A glutamate sits among the mostly hydrophobic strands that form this site on the putative nickel-responsive regulator from Campylobacter. Valines and phenylalanines surround it, with more charged residues farther out.

Target sequence: MKKEEKESAVRFSISLPTKLFEDLDEMVRAKQYLSRSEFIRDLIREKMVEGVLHGDGEDDCVGVLCIAYDHHQSDLIEQLVEIEHHANVTIVSTSHFHIDERHCFEEITMRDKISKIERLSAKIGALKGVKFSKLVKAVITEA

The starting design, a helical minibinder of 70 residues: SRRRFKSAEEVKEAFLEVLDSIFQNPVVREFLSNPRFRNELIDAFAEFFEQIAGPEFKEAVEEVRRRAKQ

This is the structural model for those sequences.
Amino acid sequence: MKKEEKESAVRFSISLPTKLFEDLDEMVRAKQYLSRSEFIRDLIREKMVEGVLHGDGEDDCVGVLCIAYDHHQSDLIEQLVEIEHHANVTIVSTSHFHIDERHCFEEITMRDKISKIERLSAKIGALKGVKFSKLVKAVITEA
Amino acid sequence: SRRRFKSAEEVKEAFLEVLDSIFQNPVVREFLSNPRFRNELIDAFAEFFEQIAGPEFKEAVEEVRRRAKQ
């Protein structure tokens, strides 16, 4: 039972901005992890389950990209329209909500290969003025 | 943001409206029986509403999140 775990561990170092490091320590404490290493291992496992590391980029996927932005940024709206119009991604539908006088929330539902959905989502999320961006995915598979 | 929600009820109504809209989407609906996908959607919207509504409405957002995951 214990012959394998001690010799397989790898050590490495990372540099984090101070605020991010403090956030990491707070999460470790709040979620009652024994160590940063244990917490990071779970983060990596969660990412692998999401298919980011081992999903075939050619798998069919439904993706829902949730974004929020300032309604008064007209250049951003034009950029979104341009990106969506020229996207090599099947956009099934969008929903747009005026949350308050300045904030719009938009969900963009896509059906395409995982790699294409991830690239489009990253491109949209990187636009100046997008204040929130999160992609939720479901792989379409036959068991 | 200068404009904020005025009450916990306003935050909950906005969050529920967004959930109702996305849960009626036919493509999304096909995958709502997958609890991981469904809960991740609810969490994404909750994260957004926590960010935009601010800390004073965190419990209101959490109430909707919890009830939606039932």

Every structure here, and every gain, loss or tie, is computed rather than measured. Each trial modifies the running best, which begins as the starting design.

## Trial 1: F31Q+E40D

The binder's F31, in helix 2, rests against target V62, A138 and I140, while its E40, in helix 3, lies on target V136. If F31Q+E40D is tested, it should come out ahead of the running best, so both replacements are kept.

Q31 retains V62 and A138 but lets go of I140, and the shorter D40 only grazes V136. The contacts don't explain the gain, and neither replacement can be credited alone.

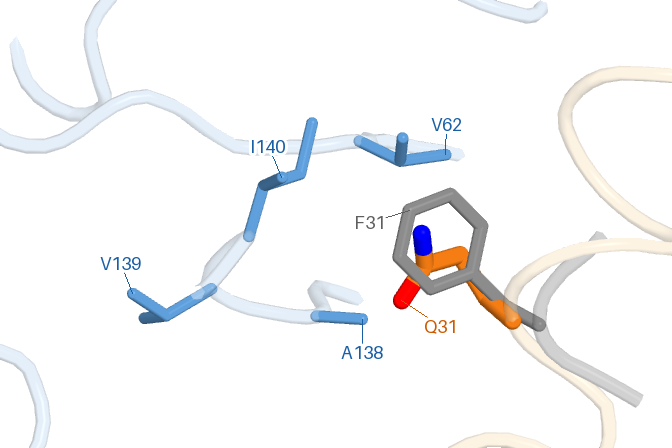
F31Q with target V62, A138, V139 and I140; the old side chain is gray, the new one orange and the target residues blue. Dashes in these pictures mark polar contacts in a single prediction; the discussion ignores those that don't recur across predictions.

## Trial 2: S1R+A44D+Q51V

The binder's terminal S1 is free of the target, while A44 and Q51, in helix 3, touch target K134 and F132 respectively. Relative to the running best, this variant is predicted to bind worse, and it is dropped.

R1 reaches target R102, and D44 meets F132 and forms a salt bridge with K134. However, V51 loses contact, and binder F37 leaves target V64. The new charge pair may not repay those losses and the cost of stripping water from an aspartate.

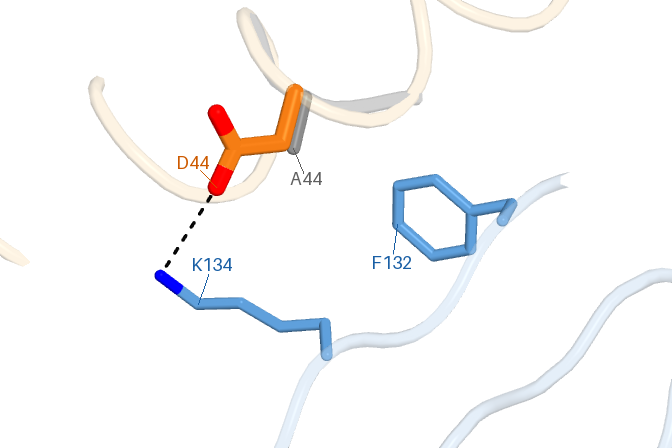
A44D beside target F132 and K134, with the old binder laid onto the new pose.

## Trial 3: V11L+E17R

Neither V11 nor E17, both in binder helix 1, has a lasting contact with the target. According to the structural model, V11L+E17R leaves predicted binding essentially unaffected. The new side chains also stay off the interface, which probably explains the tie, and the running best stands.

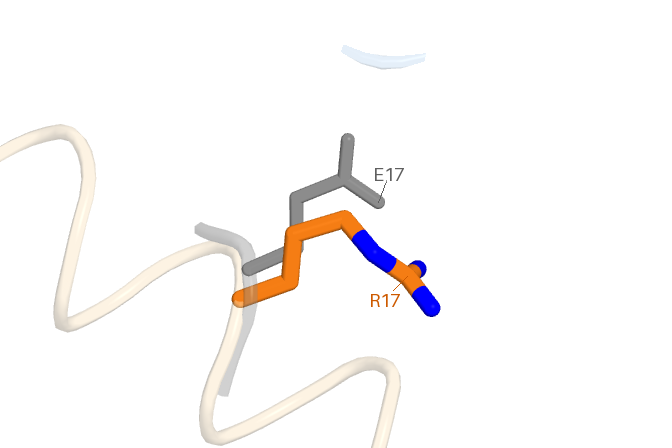
E17R, with no target residue near enough to draw.

## Trial 4: I22S

The binder's I22, in helix 1, presses its hydrocarbon side chain against the target's glutamate, E107. If tested, I22S should beat the running best, and it is carried forward.

S22 hydrogen-bonds to E107, and binder Q51 picks up a hydrogen bond to the backbone of target K131. This replacement stands alone, so it earns the credit. A hydroxyl likely gives the carboxylate a partner where isoleucine only screened it from water.

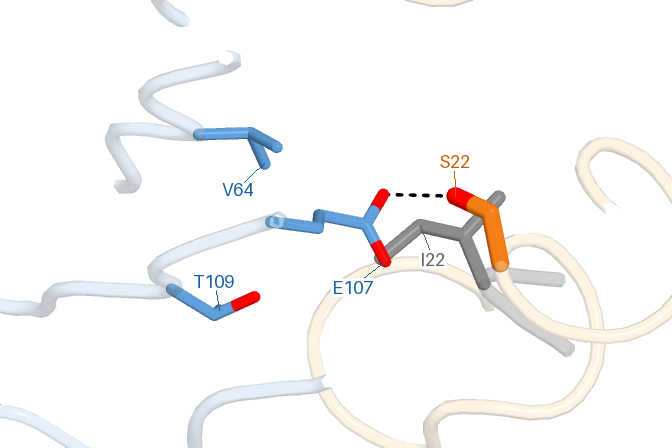
I22S with target V64, E107 and T109.

## Trial 5: R4P+F15M+R38K

R4, in the binder's opening loop, brushes target D100; F15 in helix 1 and R38 in helix 3 have no regular partner on the target. This combination is expected to bind about as well as the running best, and is not adopted.

P4 settles against D100, M15 and K38 remain uninvolved, and binder F49 loses target I99. These small shifts may cancel.

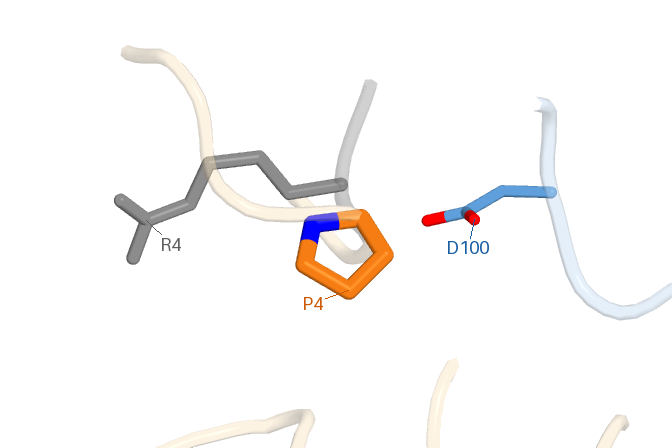
R4P next to target D100.

## Trial 6: Q51M

The binder's Q51 hydrogen-bonds to the backbone of target K131. In the structural model, Q51M leaves computed binding about where it was, so glutamine stays.

Methionine gives up that bond and leans on target F132, while binder D40 closes on target V136. Nonpolar contact seems to make up for the lost polar one.

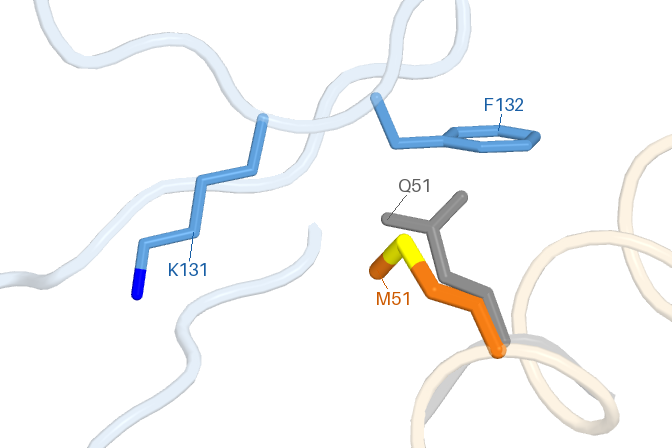
Q51M with target K131 and F132.

## Trial 7: R2E+Q31V

The binder's loop residue R2 is clear of the target, and its Q31 touches target V62 and A138. If R2E+Q31V is tested, it should finish level with the running best, which is retained.

E2 just skims target E101, and V31 keeps both of glutamine's partners. Position 31 apparently does not need an amide.

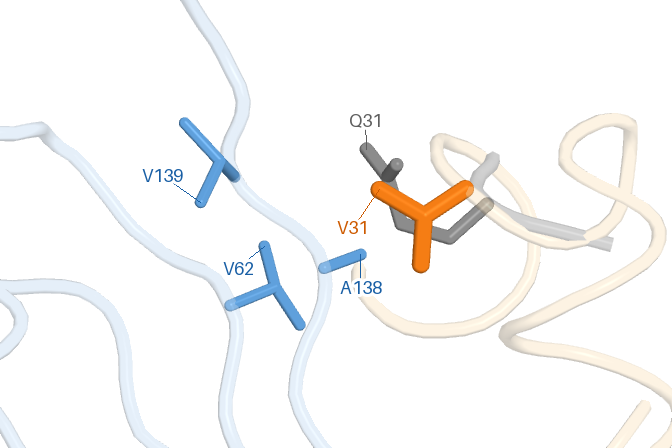
Q31V with target V62, A138 and V139.

## Trial 8: S21A

S21, in binder helix 1, lies against target F97. Relative to the running best, S21A is predicted to bind about the same, and serine is retained.

Alanine touches the same ring, and binder D40 gains contact with target V136. The hydroxyl at position 21 therefore seems to contribute little.

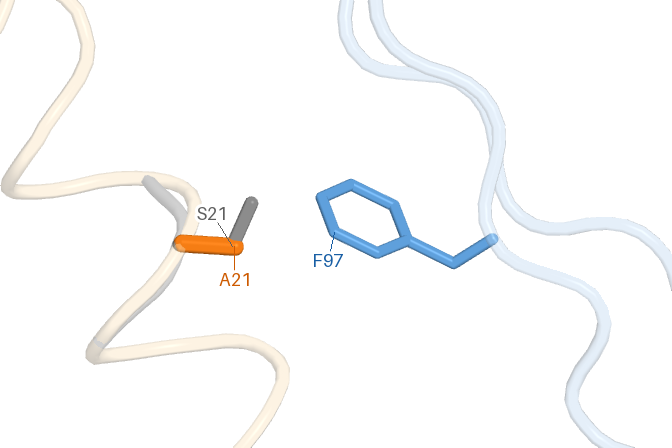
S21A beside target F97, with the old binder superimposed on the new pose.

## Trial 9: S22K+L41I+A44L

The binder's S22 bonds to target E107. In helix 3, its L41 covers target V64 and V136, and its A44 touches target K134. According to the structural model, this trio decreases predicted binding, and it is discarded.

K22 forms a salt bridge with E107 and a hydrogen bond with target T109, and L44 spreads over target C66, F132, K134 and V136. Yet I41 scarcely reaches V136, and binder V18, S21 and V27 lose target F105, F97 and T109 respectively. The larger side chains may prop the helices away from the strands.

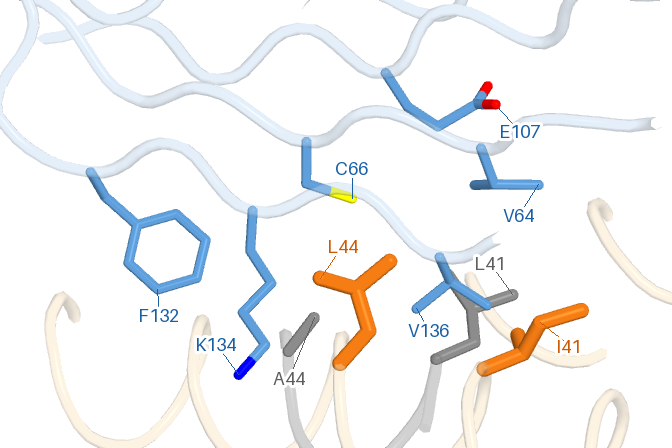
A44L and L41I with target V64, C66, E107, F132, K134 and V136.

## Trial 10: S1T+F49I

The binder's S1 has no stable partner, whereas its F49, in helix 3, contacts target I99. If S1T+F49I is tested, it should fall far behind the running best, so neither replacement is kept.

Neither new residue holds onto the target, and binder Q51 loses its bond to target K131. F49I is the likelier cause, though it is not isolated: a shorter, beta-branched side chain could unsettle this end of the helix.

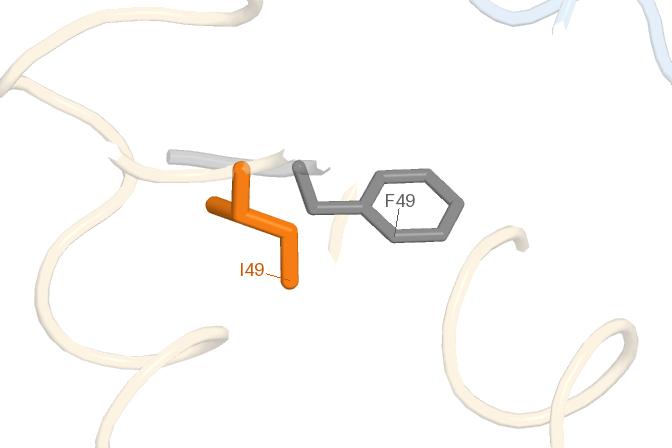
F49I, with the old binder laid onto the new pose and no target residue close enough to show.

## Trial 11: E17R+F45H+I52Y

The binder's E17 is off the interface. In helix 3, its F45 contacts target C66 and F105, and its I52 contacts target I99 and H103. Relative to the running best, this variant is predicted to bind better, and all three replacements carry forward.

H45 gives up C66, keeps F105 and hydrogen-bonds to target E107. Y52 keeps both neighbors and adds a hydrogen bond to target D100, while binder V27 gains target R111. R17 remains unengaged, as in trial 3. The two rings are the plausible contributors, each combining packing with a polar bond, but their shares cannot be separated.

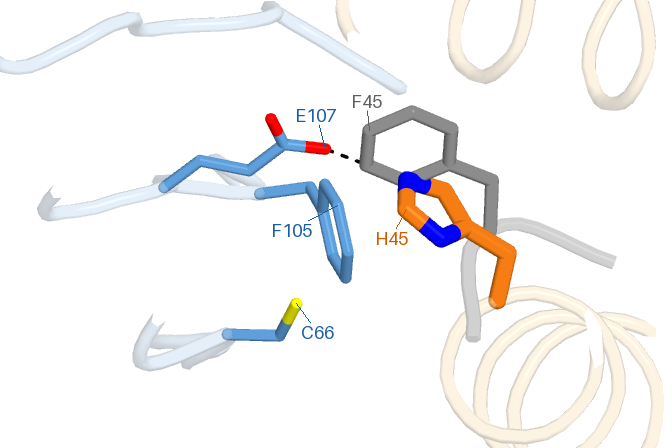
F45H with target C66, F105 and E107.

## Trial 12: R4P+V18I

The binder's R4 lightly touches target D100 and H103, and its V18, in helix 1, sits against target F97 and F105. The structural model predicts that binding is essentially unchanged by R4P+V18I, so the running best stays.

P4 grazes D100, and I18 meets the same two rings. The extra carbon seems to fit without adding anything useful.

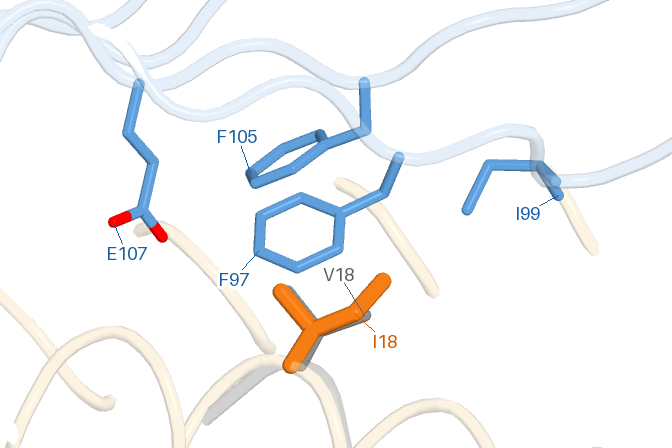
V18I with target F97, I99, F105 and E107.

## Trial 13: N25T+Q31S+H45Y

The binder's loop residue N25 hydrogen-bonds to target S93. Its Q31 touches target V62 and A138, and its H45 engages target F105 and E107. If tested, this combination should trail the running best by a wide margin, and it is dropped.

T25 loses the bond and only brushes target S93, S95 and E107. S31 keeps just a faint touch on V62, and binder V27 loses target R111. Y45 preserves histidine's contacts, which points toward the other two replacements, although tyrosine's bulk could also matter.

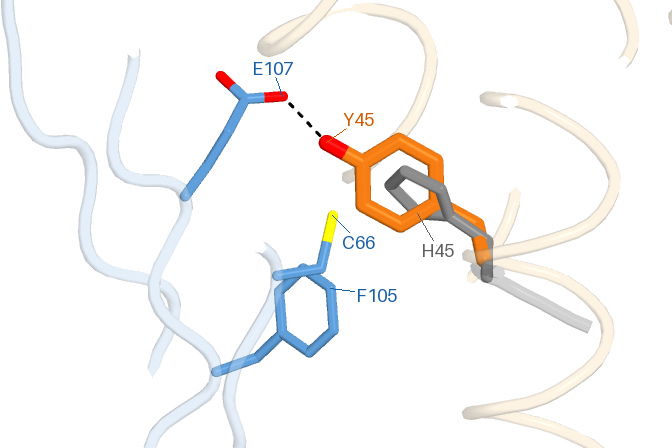
H45Y with target C66, F105 and E107.

## Trial 14: E30Y+A44Q

E30, in binder helix 2, forms a salt bridge with target R111, and binder A44 touches target K134. With both replacements, the design is expected to bind worse than the running best and is not kept.

Y30 trades the bridge for contact with target A143. Q44 hydrogen-bonds to the target backbone at V64 and K134 and touches C66, K134 and V136. Binder D40 gains V136, but L41 loses it and V27 loses R111. The broken salt bridge, crowding at position 44, or both could be responsible.

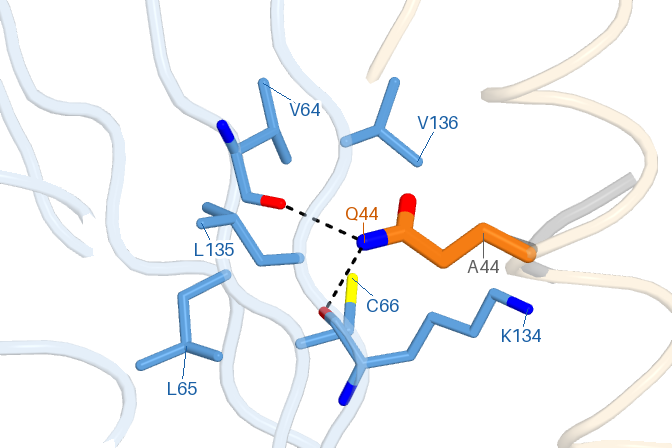
A44Q with target V64, L65, C66, K134, L135 and V136.

## Trial 15: R36A+F37L+E47M

In binder helix 3, R36 is uninvolved, F37 spans target V64, V136, K137 and A138, and E47 touches target F132 while forming a salt bridge with K134. According to the structural model, these replacements weaken predicted binding, so they are set aside.

A36 stays uninvolved, L37 reaches only A138, and M47 touches F132 and K134 without the charge pairing. Binder Q31 also loses A138. Both the reduced coverage and the missing bridge are plausible causes.

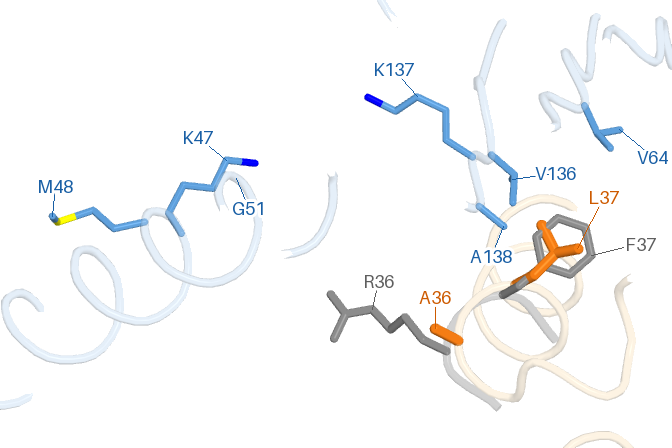
F37L and R36A with target residues including V64, V136, K137 and A138.

## Trial 16: R4P+V61I

The binder's R4 skims target D100 and H103, and its V61, in helix 4, lies outside the interface. If R4P+V61I is tested, it should come out level with the running best, and it is not adopted.

P4 grazes D100 and I61 stays clear of the target. Binder V27 loses target R111, apparently at little cost.

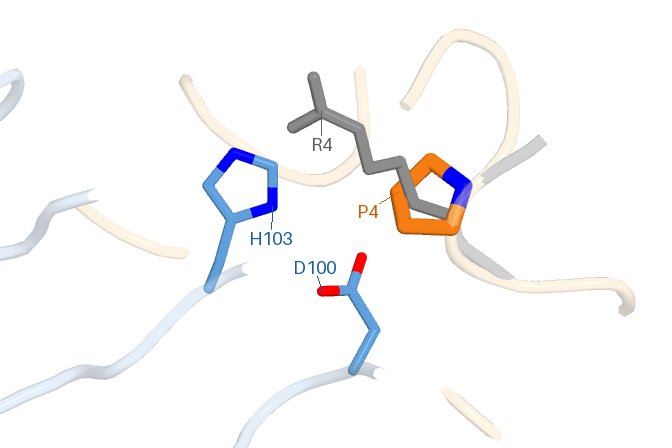
R4P with target D100 and H103.

## The overall best

The best design comes from trial 11 and carries E17R+I22S+F31Q+E40D+F45H+I52Y. It is predicted to bind far better than the start, and its interface is modelled with confidence.

Final sequence: SRRRFKSAEEVKEAFLRVLDSSFQNPVVREQLSNPRFRNDLIDAHAEFFEQYAGPEFKEAVEEVRRRAKQ

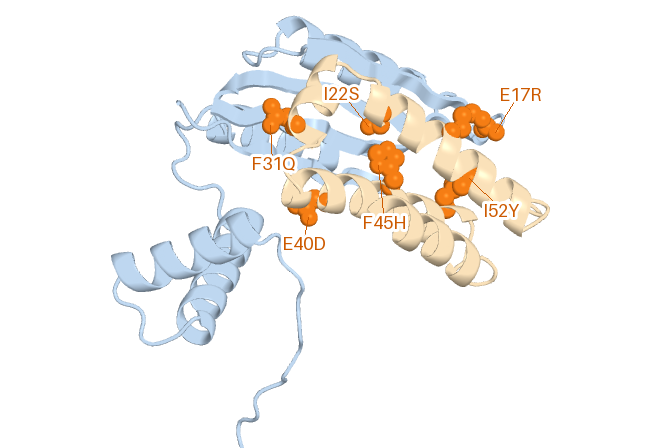
The final complex, with the target pale blue, the binder pale orange and side chains that differ from the start as orange spheres.

## What this target wants

The predictions favor a hydrophobic binder face with polar partners for the target's acids. The clearest case is a small hydrogen-bonding residue at binder position 22, facing target E107. Histidine at 45, also facing E107, and tyrosine at 52, facing target D100, are favored as part of a combination.

Binder V18, V27, F37, L41 and F48 supply much of the nonpolar coverage. Around them, the favored design keeps N25 bonded to target S93, and E30 and E47 paired with target R111 and K134. There is room for isoleucine at 18, alanine at 21, valine at 31 or methionine at 51.

The predictions argue against enlarging binder A44, swapping F37 or F49 for smaller aliphatic residues, or giving up the polar links at 25, 30 and 47, though all that evidence comes from combined replacements. Above all, they disfavor gaining contacts at one position while neighboring residues lose their hold on the strands.